# Side-chain replacements in a nanobody against a DUF1508 protein

The target is a DUF1508 domain-containing protein from Apibacter.

Target sequence: MFEIFKDKEGAFFFRLKEKNGQIILESDGYTQKTNCQKGISSVKRNSKNEDRFEVKQASNKKWMFSLKSGNGQLVGTSSYFDSETDAKNGVRTVMKTAPVSETVDLSK

Starting nanobody, numbered sequentially rather than by an antibody scheme: QLQLVESGGGLVQAGGSLRLSCTASGSTYRMGWFRQGPGKEREFVAVISVNSGRTYYVDSVKGRFTISRDNAKNTLYLQMNSLKSEDTAVYYCAARLFGEIDFRYWGKGTRVTVSS

Here is the predicted structure of the unmutated complex.
Amino acid sequence: MFEIFKDKEGAFFFRLKEKNGQIILESDGYTQKTNCQKGISSVKRNSKNEDRFEVKQASNKKWMFSLKSGNGQLVGTSSYFDSETDAKNGVRTVMKTAPVSETVDLSK
Amino acid sequence: QLQLVESGGGLVQAGGSLRLSCTASGSTYRMGWFRQGPGKEREFVAVISVNSGRTYYVDSVKGRFTISRDNAKNTLYLQMNSLKSEDTAVYYCAARLFGEIDFRYWGKGTRVTVSS
């Protein structure tokens, strides 16, 4: 499930929640809600292609992945994982769930 | 426990420049600068997303302040140009982690005084 939220500074974000309530993917901030909504559509489209994901080790020594569009633009960033294998499993979870996920707007 | 340590504050004449730094002890998802002027509530100044580099500014500092980050040093910067007396404040470095809505980690602050 995608959720749109707004922080205290007025920036819009989306996040993808798993069935267990864990957040697996979050966007950068958007100044306009419409661009945040377009970002969700971009995740749904690009998450169908495993080549659009990059798995890497973060500076805290944990693992993460990013999702990019065909133009190389960053569309979303994962939570942290304890291992590369767990991050790769997270990629597969996003690929399976993002294209069919509903969106809830919590920013109102 | 994420620790944030600011530096670079001081006394500067109006029209002058100052560069603030903030070193983070661990990974962050977003970082920002906030300030609290005398007798005022703490207010947003600038925010940067760590992974994308996208930035956001309060209108009053646009074109004068630049937020940036050195990923290798895990250090956040605020370049403040064309300083005005109303920029006088304690400047706080702040961070939030993945999945949080708001900033939860704060430095102790660094004082900036702009004299005429």

The structures and effects described here are all model predictions, untested by experiment.

1. What does R54H do in the binder's CDR2 loop? It leaves predicted stability about the same, so the starting design stays. Arg54 rests against the target's Asp28, and histidine keeps that contact while adding a hydrogen bond. However, the binder's Tyr56 loses its hydrogen bond to the backbone of target Gly29, and the two changes may cancel.

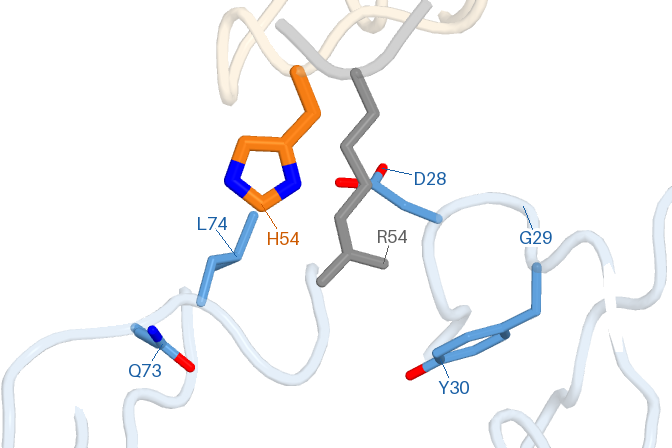
R54H near target Asp28, Gly29 and Leu74, with the old side chain gray, the new one orange and target residues blue. In every panel, a dashed line is a polar contact in that particular model; the text counts only contacts that most of the models share.

2. How does F98L fare in the binder's CDR3 loop? It is predicted to destabilize the complex. Phe98 lies against the target's Ile23, Ile24, Leu25, Glu26, Ser78 and Ser79, whereas the leucine variant cannot be placed reliably. Leucine is also hydrophobic, so this patch probably needs the broad, flat face of a ring.

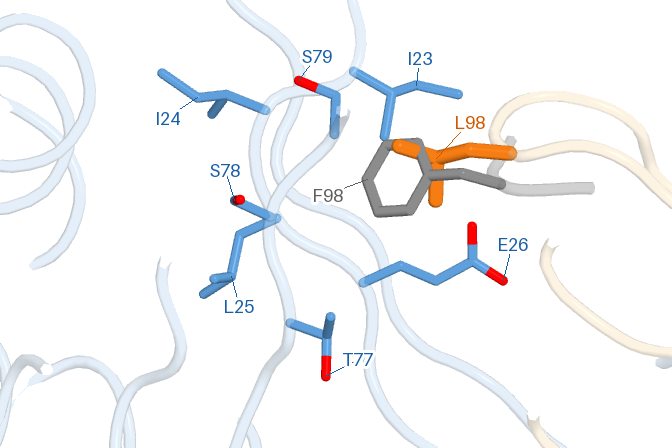
F98L beside target Ile23 to Glu26 and Thr77 to Ser79.

3. What follows from R96M, in the same loop? The result is a predicted loss. Arg96 forms a salt bridge with the target's Glu26. Methionine is long and flexible but uncharged, so the missing charge pair is a likely cause, although the variant's own contacts are uncertain.

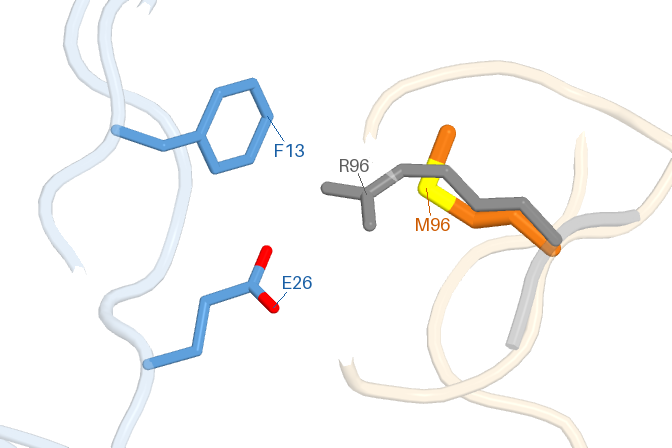
R96M, laid onto the earlier design's pose, with target Phe13 and Glu26.

4. And if CDR2 receives S52R? This replacement is predicted to destabilize the complex. Ser52 hydrogen-bonds to the target's Asp28. Arginine could in principle pair with that carboxylate, but no dependable arrangement emerges, which suggests that the site suits a short polar group better than a long charged one.

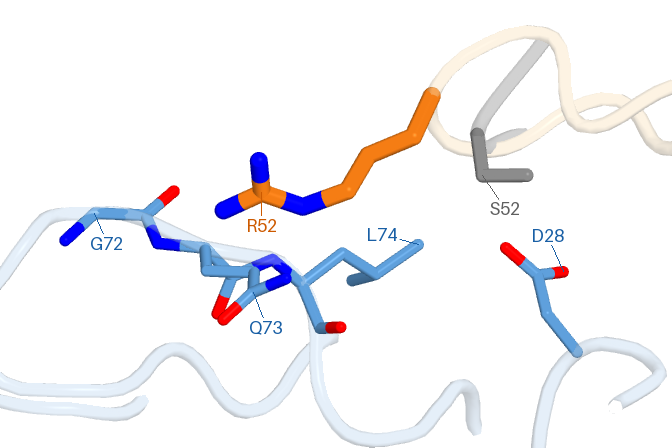
S52R, laid onto the earlier design's pose, with target Asp28, Gln73 and Leu74.

5. What happens with F103T, toward the end of CDR3? It brings a predicted loss. Phe103 only grazes the target's Glu9, and the threonine variant's placement is uncertain, so direct contacts explain little. A small, polar, branched residue may give the binder's own loop less support.

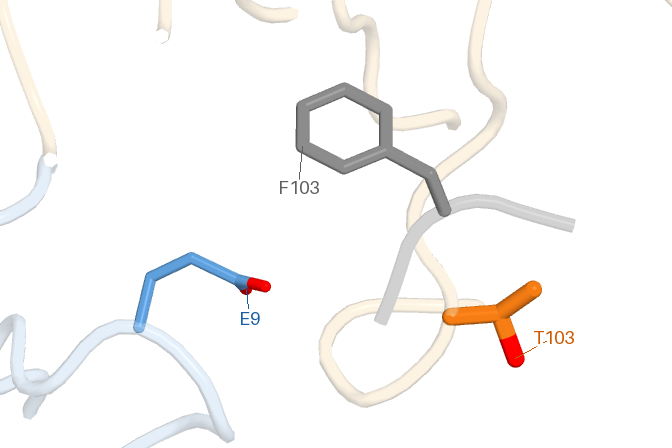
F103T with target Glu9.

6. How does the complex respond to G99W, in the middle of CDR3? The model predicts that it is destabilized. Gly99 uses its backbone to hydrogen-bond with the target's Arg15 and Glu26, and with tryptophan the binder has no well-defined position. Where the main chain approaches so closely, there may be no room for an indole ring.

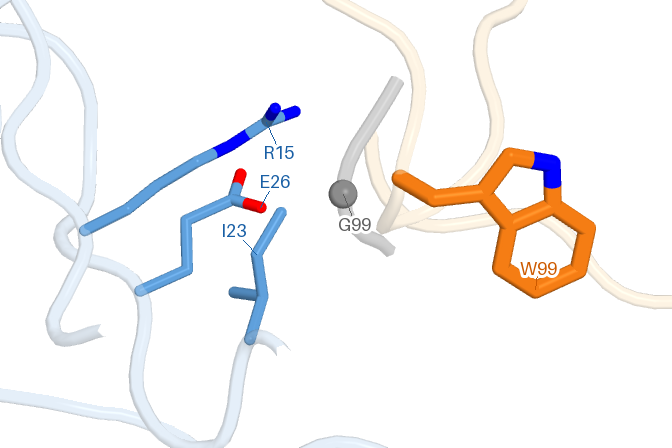
G99W with target Arg15, Ile23 and Glu26.

7. What about G99A at that same position? It is predicted to be roughly neutral and is not kept. Alanine preserves the backbone hydrogen bonds to target Arg15 and Glu26 and adds contact with Ile23. Meanwhile, the binder's Tyr29 leaves target Thr77, touches Tyr80 and bonds to the backbone of Ser78. Position 99 seems to tolerate a methyl group, though extra contacts need not add up to an advantage.

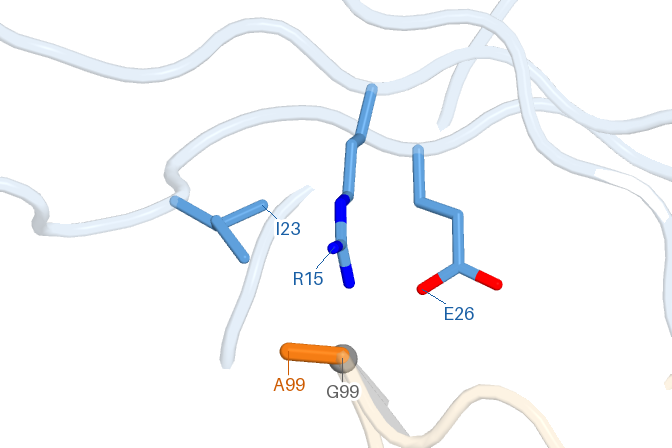
G99A with target Arg15, Ile23 and Glu26.

8. Where does F103L leave the design? It gives a predicted gain, and this variant becomes the best design so far. Like phenylalanine, leucine only brushes the target's Glu9, but elsewhere the binder's Asn51 now meets target Thr77. Given the threonine result, a reasonable inference is that position 103 needs hydrophobic bulk, and that leucine's shape lets the binder settle more favorably.

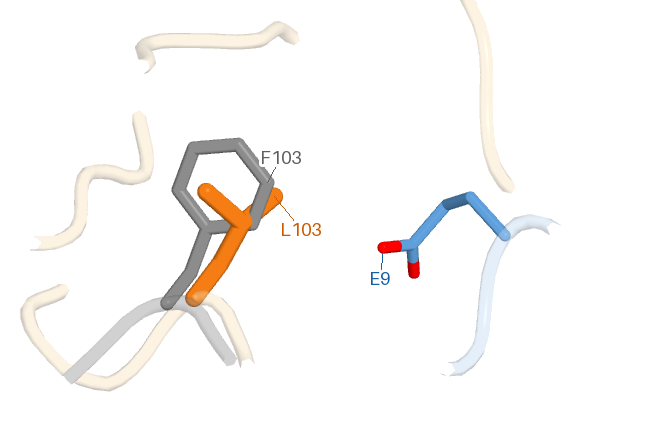
F103L with target Glu9.

9. With Leu103 in place, what does S49K do at the start of CDR2? It is predicted to destabilize the complex severely. Ser49 sits at the edge of contact with the target's Asp28 and Gly29, and the lysine variant finds no convincing fit. As at position 52, a nearby acid does not guarantee a place for a long cation, perhaps because space is tight.

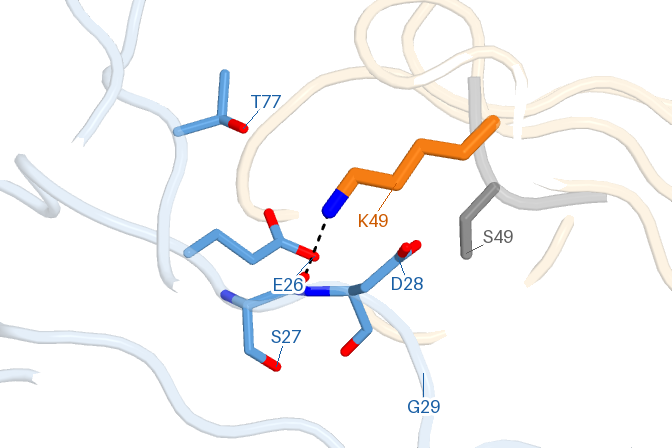
S49K with target Glu26 to Gly29 and Thr77.

10. What comes of E100G in CDR3? A large predicted loss follows. Glu100 makes only glancing contact with the target's Phe5 and Glu26, and the glycine variant cannot be positioned with confidence, so the contacts do not account for the result. A second glycine beside the binder's Gly99 may make the loop too flexible.

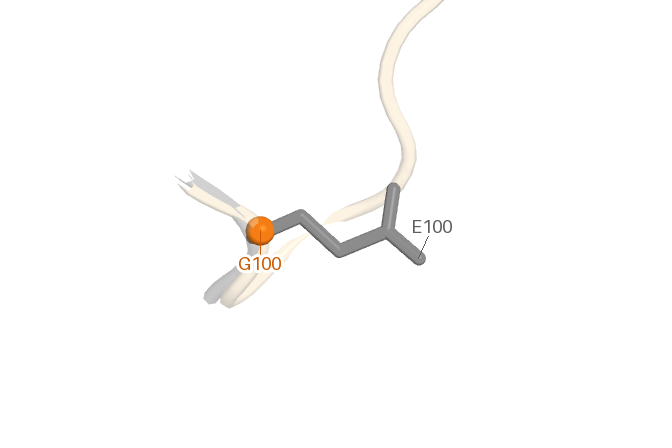
E100G, with no target residue close enough to be drawn.

11. Turning to CDR1, how does R30M fare? It is predicted to destabilize the complex strongly. In the best design so far, Arg30 lies against the target's Phe13 and forms a salt bridge with Asp7. The variant's contacts are unresolved, but methionine could mimic only the nonpolar stem of arginine, which suggests that the charged tip matters.

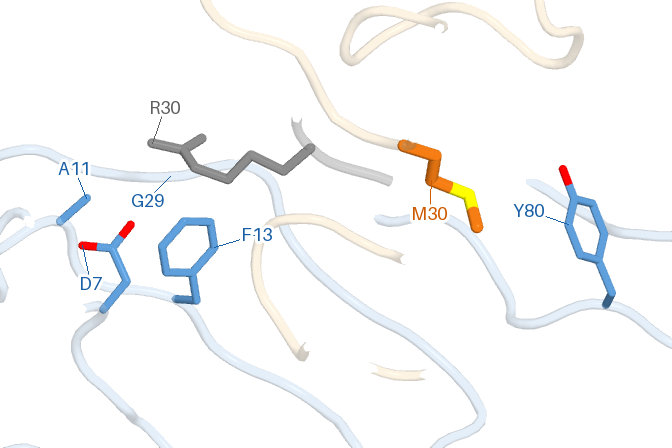
R30M with target Asp7, Ala11 and Phe13.

12. What is the effect of S27D, also in CDR1? It is predicted to stabilize the complex and is carried forward with Leu103. Ser27 hydrogen-bonds to the target's Asn60 and touches Tyr80. Aspartate keeps both interactions and also nestles against Asn60. Its somewhat larger side chain probably fits this target loop more closely while still accepting a hydrogen bond.

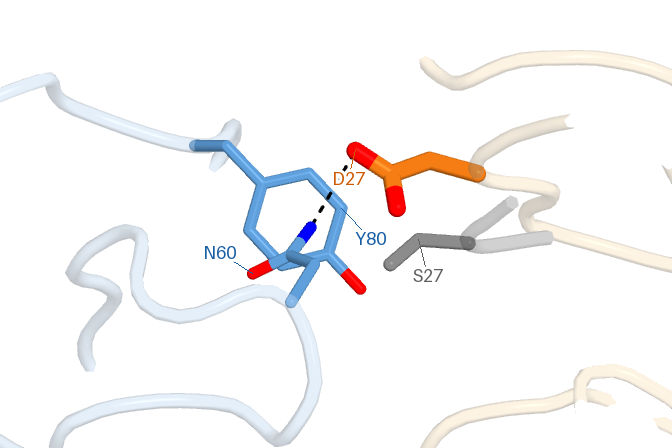
S27D with target Asn60 and Tyr80.

13. What happens when Y29F removes a hydroxyl from CDR1? The outcome is a predicted gain, and Phe29 joins the best design so far. Tyr29 hydrogen-bonds to the backbone of target Glu26 and Ser27 while leaning on Glu26 and Thr77. Phenylalanine gives up the hydrogen bonds and keeps the packing. Burying a hydroxyl means stripping water from it, and these bonds may not have repaid that cost.

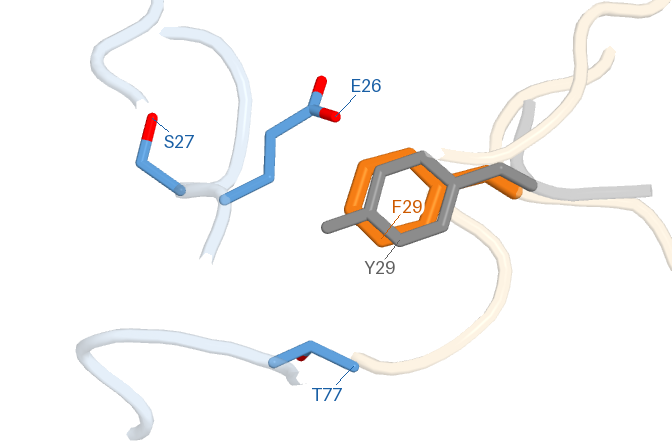
Y29F with target Glu26, Ser27 and Thr77.

14. Back in CDR3, what does F98R bring? It brings a large predicted loss. Arginine hydrogen-bonds to the backbone of target Ser78 and still touches Ser79, but it abandons the stretch from Ile23 to Glu26 that phenylalanine covers. The binder's Phe29 also loses target Thr77, and its Phe44 loses target Glu9. A charged group appears to be a poor substitute on this partly hydrophobic surface, with effects that spread across the interface.

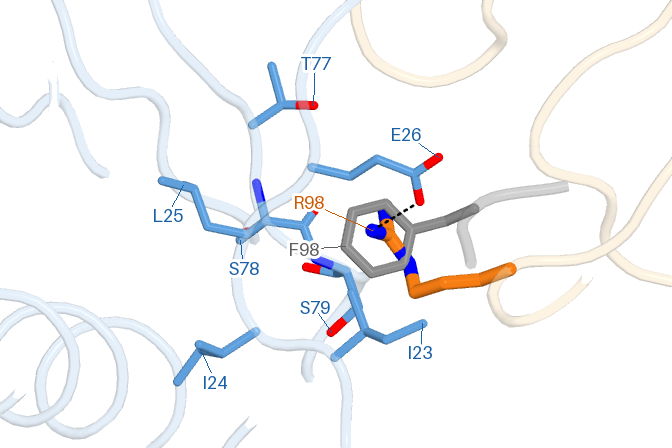
F98R beside target Ile23 to Glu26 and Thr77 to Ser79.

15. How does the design take R96Y? The replacement is predicted to destabilize the complex greatly. Tyrosine cannot reproduce the salt bridge from Arg96 to the target's Glu26, and where it would sit is unclear. Since neither methionine nor a polar aromatic serves here, positive charge is probably what this position contributes.

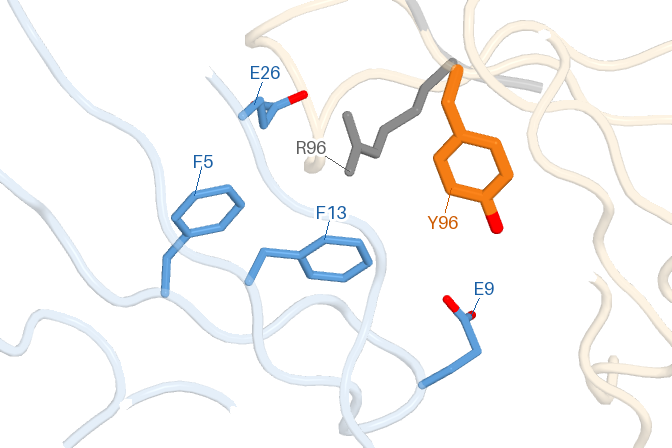
R96Y with target Phe5, Glu9, Phe13 and Glu26.

16. What does L103Y do in CDR3? It produces a large predicted loss, so leucine stays. Leu103 has only marginal contact with the target's Glu9, and tyrosine makes no consistent target contact, a difference that seems too small to explain the outcome. Both hydroxyl-bearing residues tried here fare poorly, as might be expected if the side chain occupies a nonpolar site within the binder.

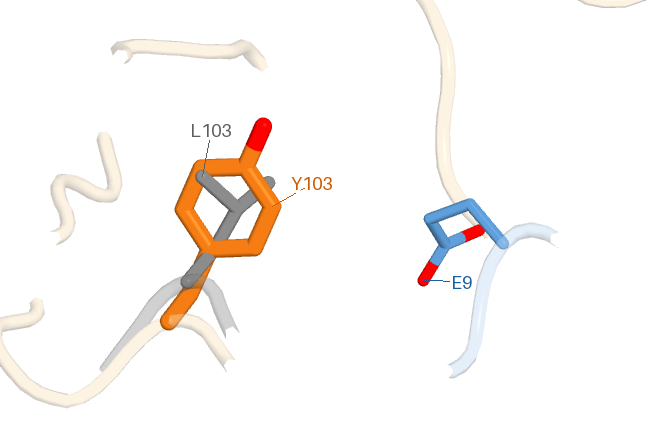
L103Y with target Glu9.

The best design overall carries S27D/Y29F/F103L, a large predicted gain over the start, with an interface modelled at moderate confidence.

Final sequence: QLQLVESGGGLVQAGGSLRLSCTASGDTFRMGWFRQGPGKEREFVAVISVNSGRTYYVDSVKGRFTISRDNAKNTLYLQMNSLKSEDTAVYYCAARLFGEIDLRYWGKGTRVTVSS

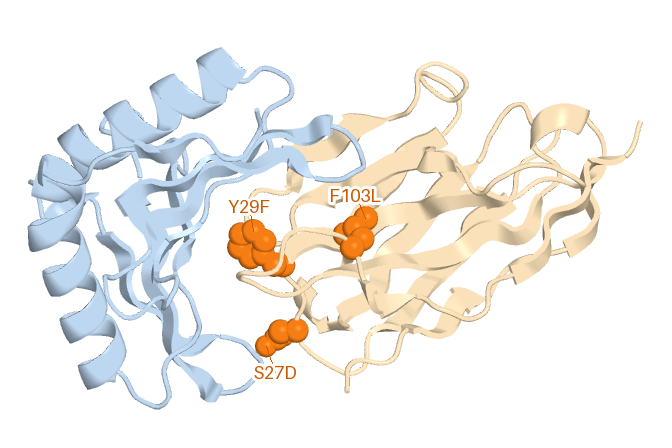
The whole final complex, with the target pale blue, the binder pale orange and the side chains of S27D/Y29F/F103L as orange spheres.

What, then, does this target want from a binder? The predictions favor an interface built around its Glu26. In CDR3, that means a positive Arg96 to pair with it, a tiny residue at 99 whose backbone can reach it and target Arg15, and an aromatic Phe98 over the neighboring Ile23 to Leu25. In CDR1, they favor phenylalanine at 29 against target Glu26 and Thr77, arginine at 30 against Phe13, and aspartate at 27, which in the final model hydrogen-bonds to target Ser59 and Asn60. The binder's Phe34, Phe44, Asn51, Tyr56, Ile101 and Asp102 complete the interface, but no variant tests their preferences.

Near the target's Asp28, the predictions favor keeping the small serines at binder positions 49 and 52, while 54 accepts arginine or histidine. They also favor Glu100 and a nonpolar Leu103, although both scarcely reach the target. They count against long cations at 49 and 52, removing the charge at 30 or 96, losing the ring at 98, great bulk at 99, glycine at 100 and hydroxyl-bearing side chains at 103.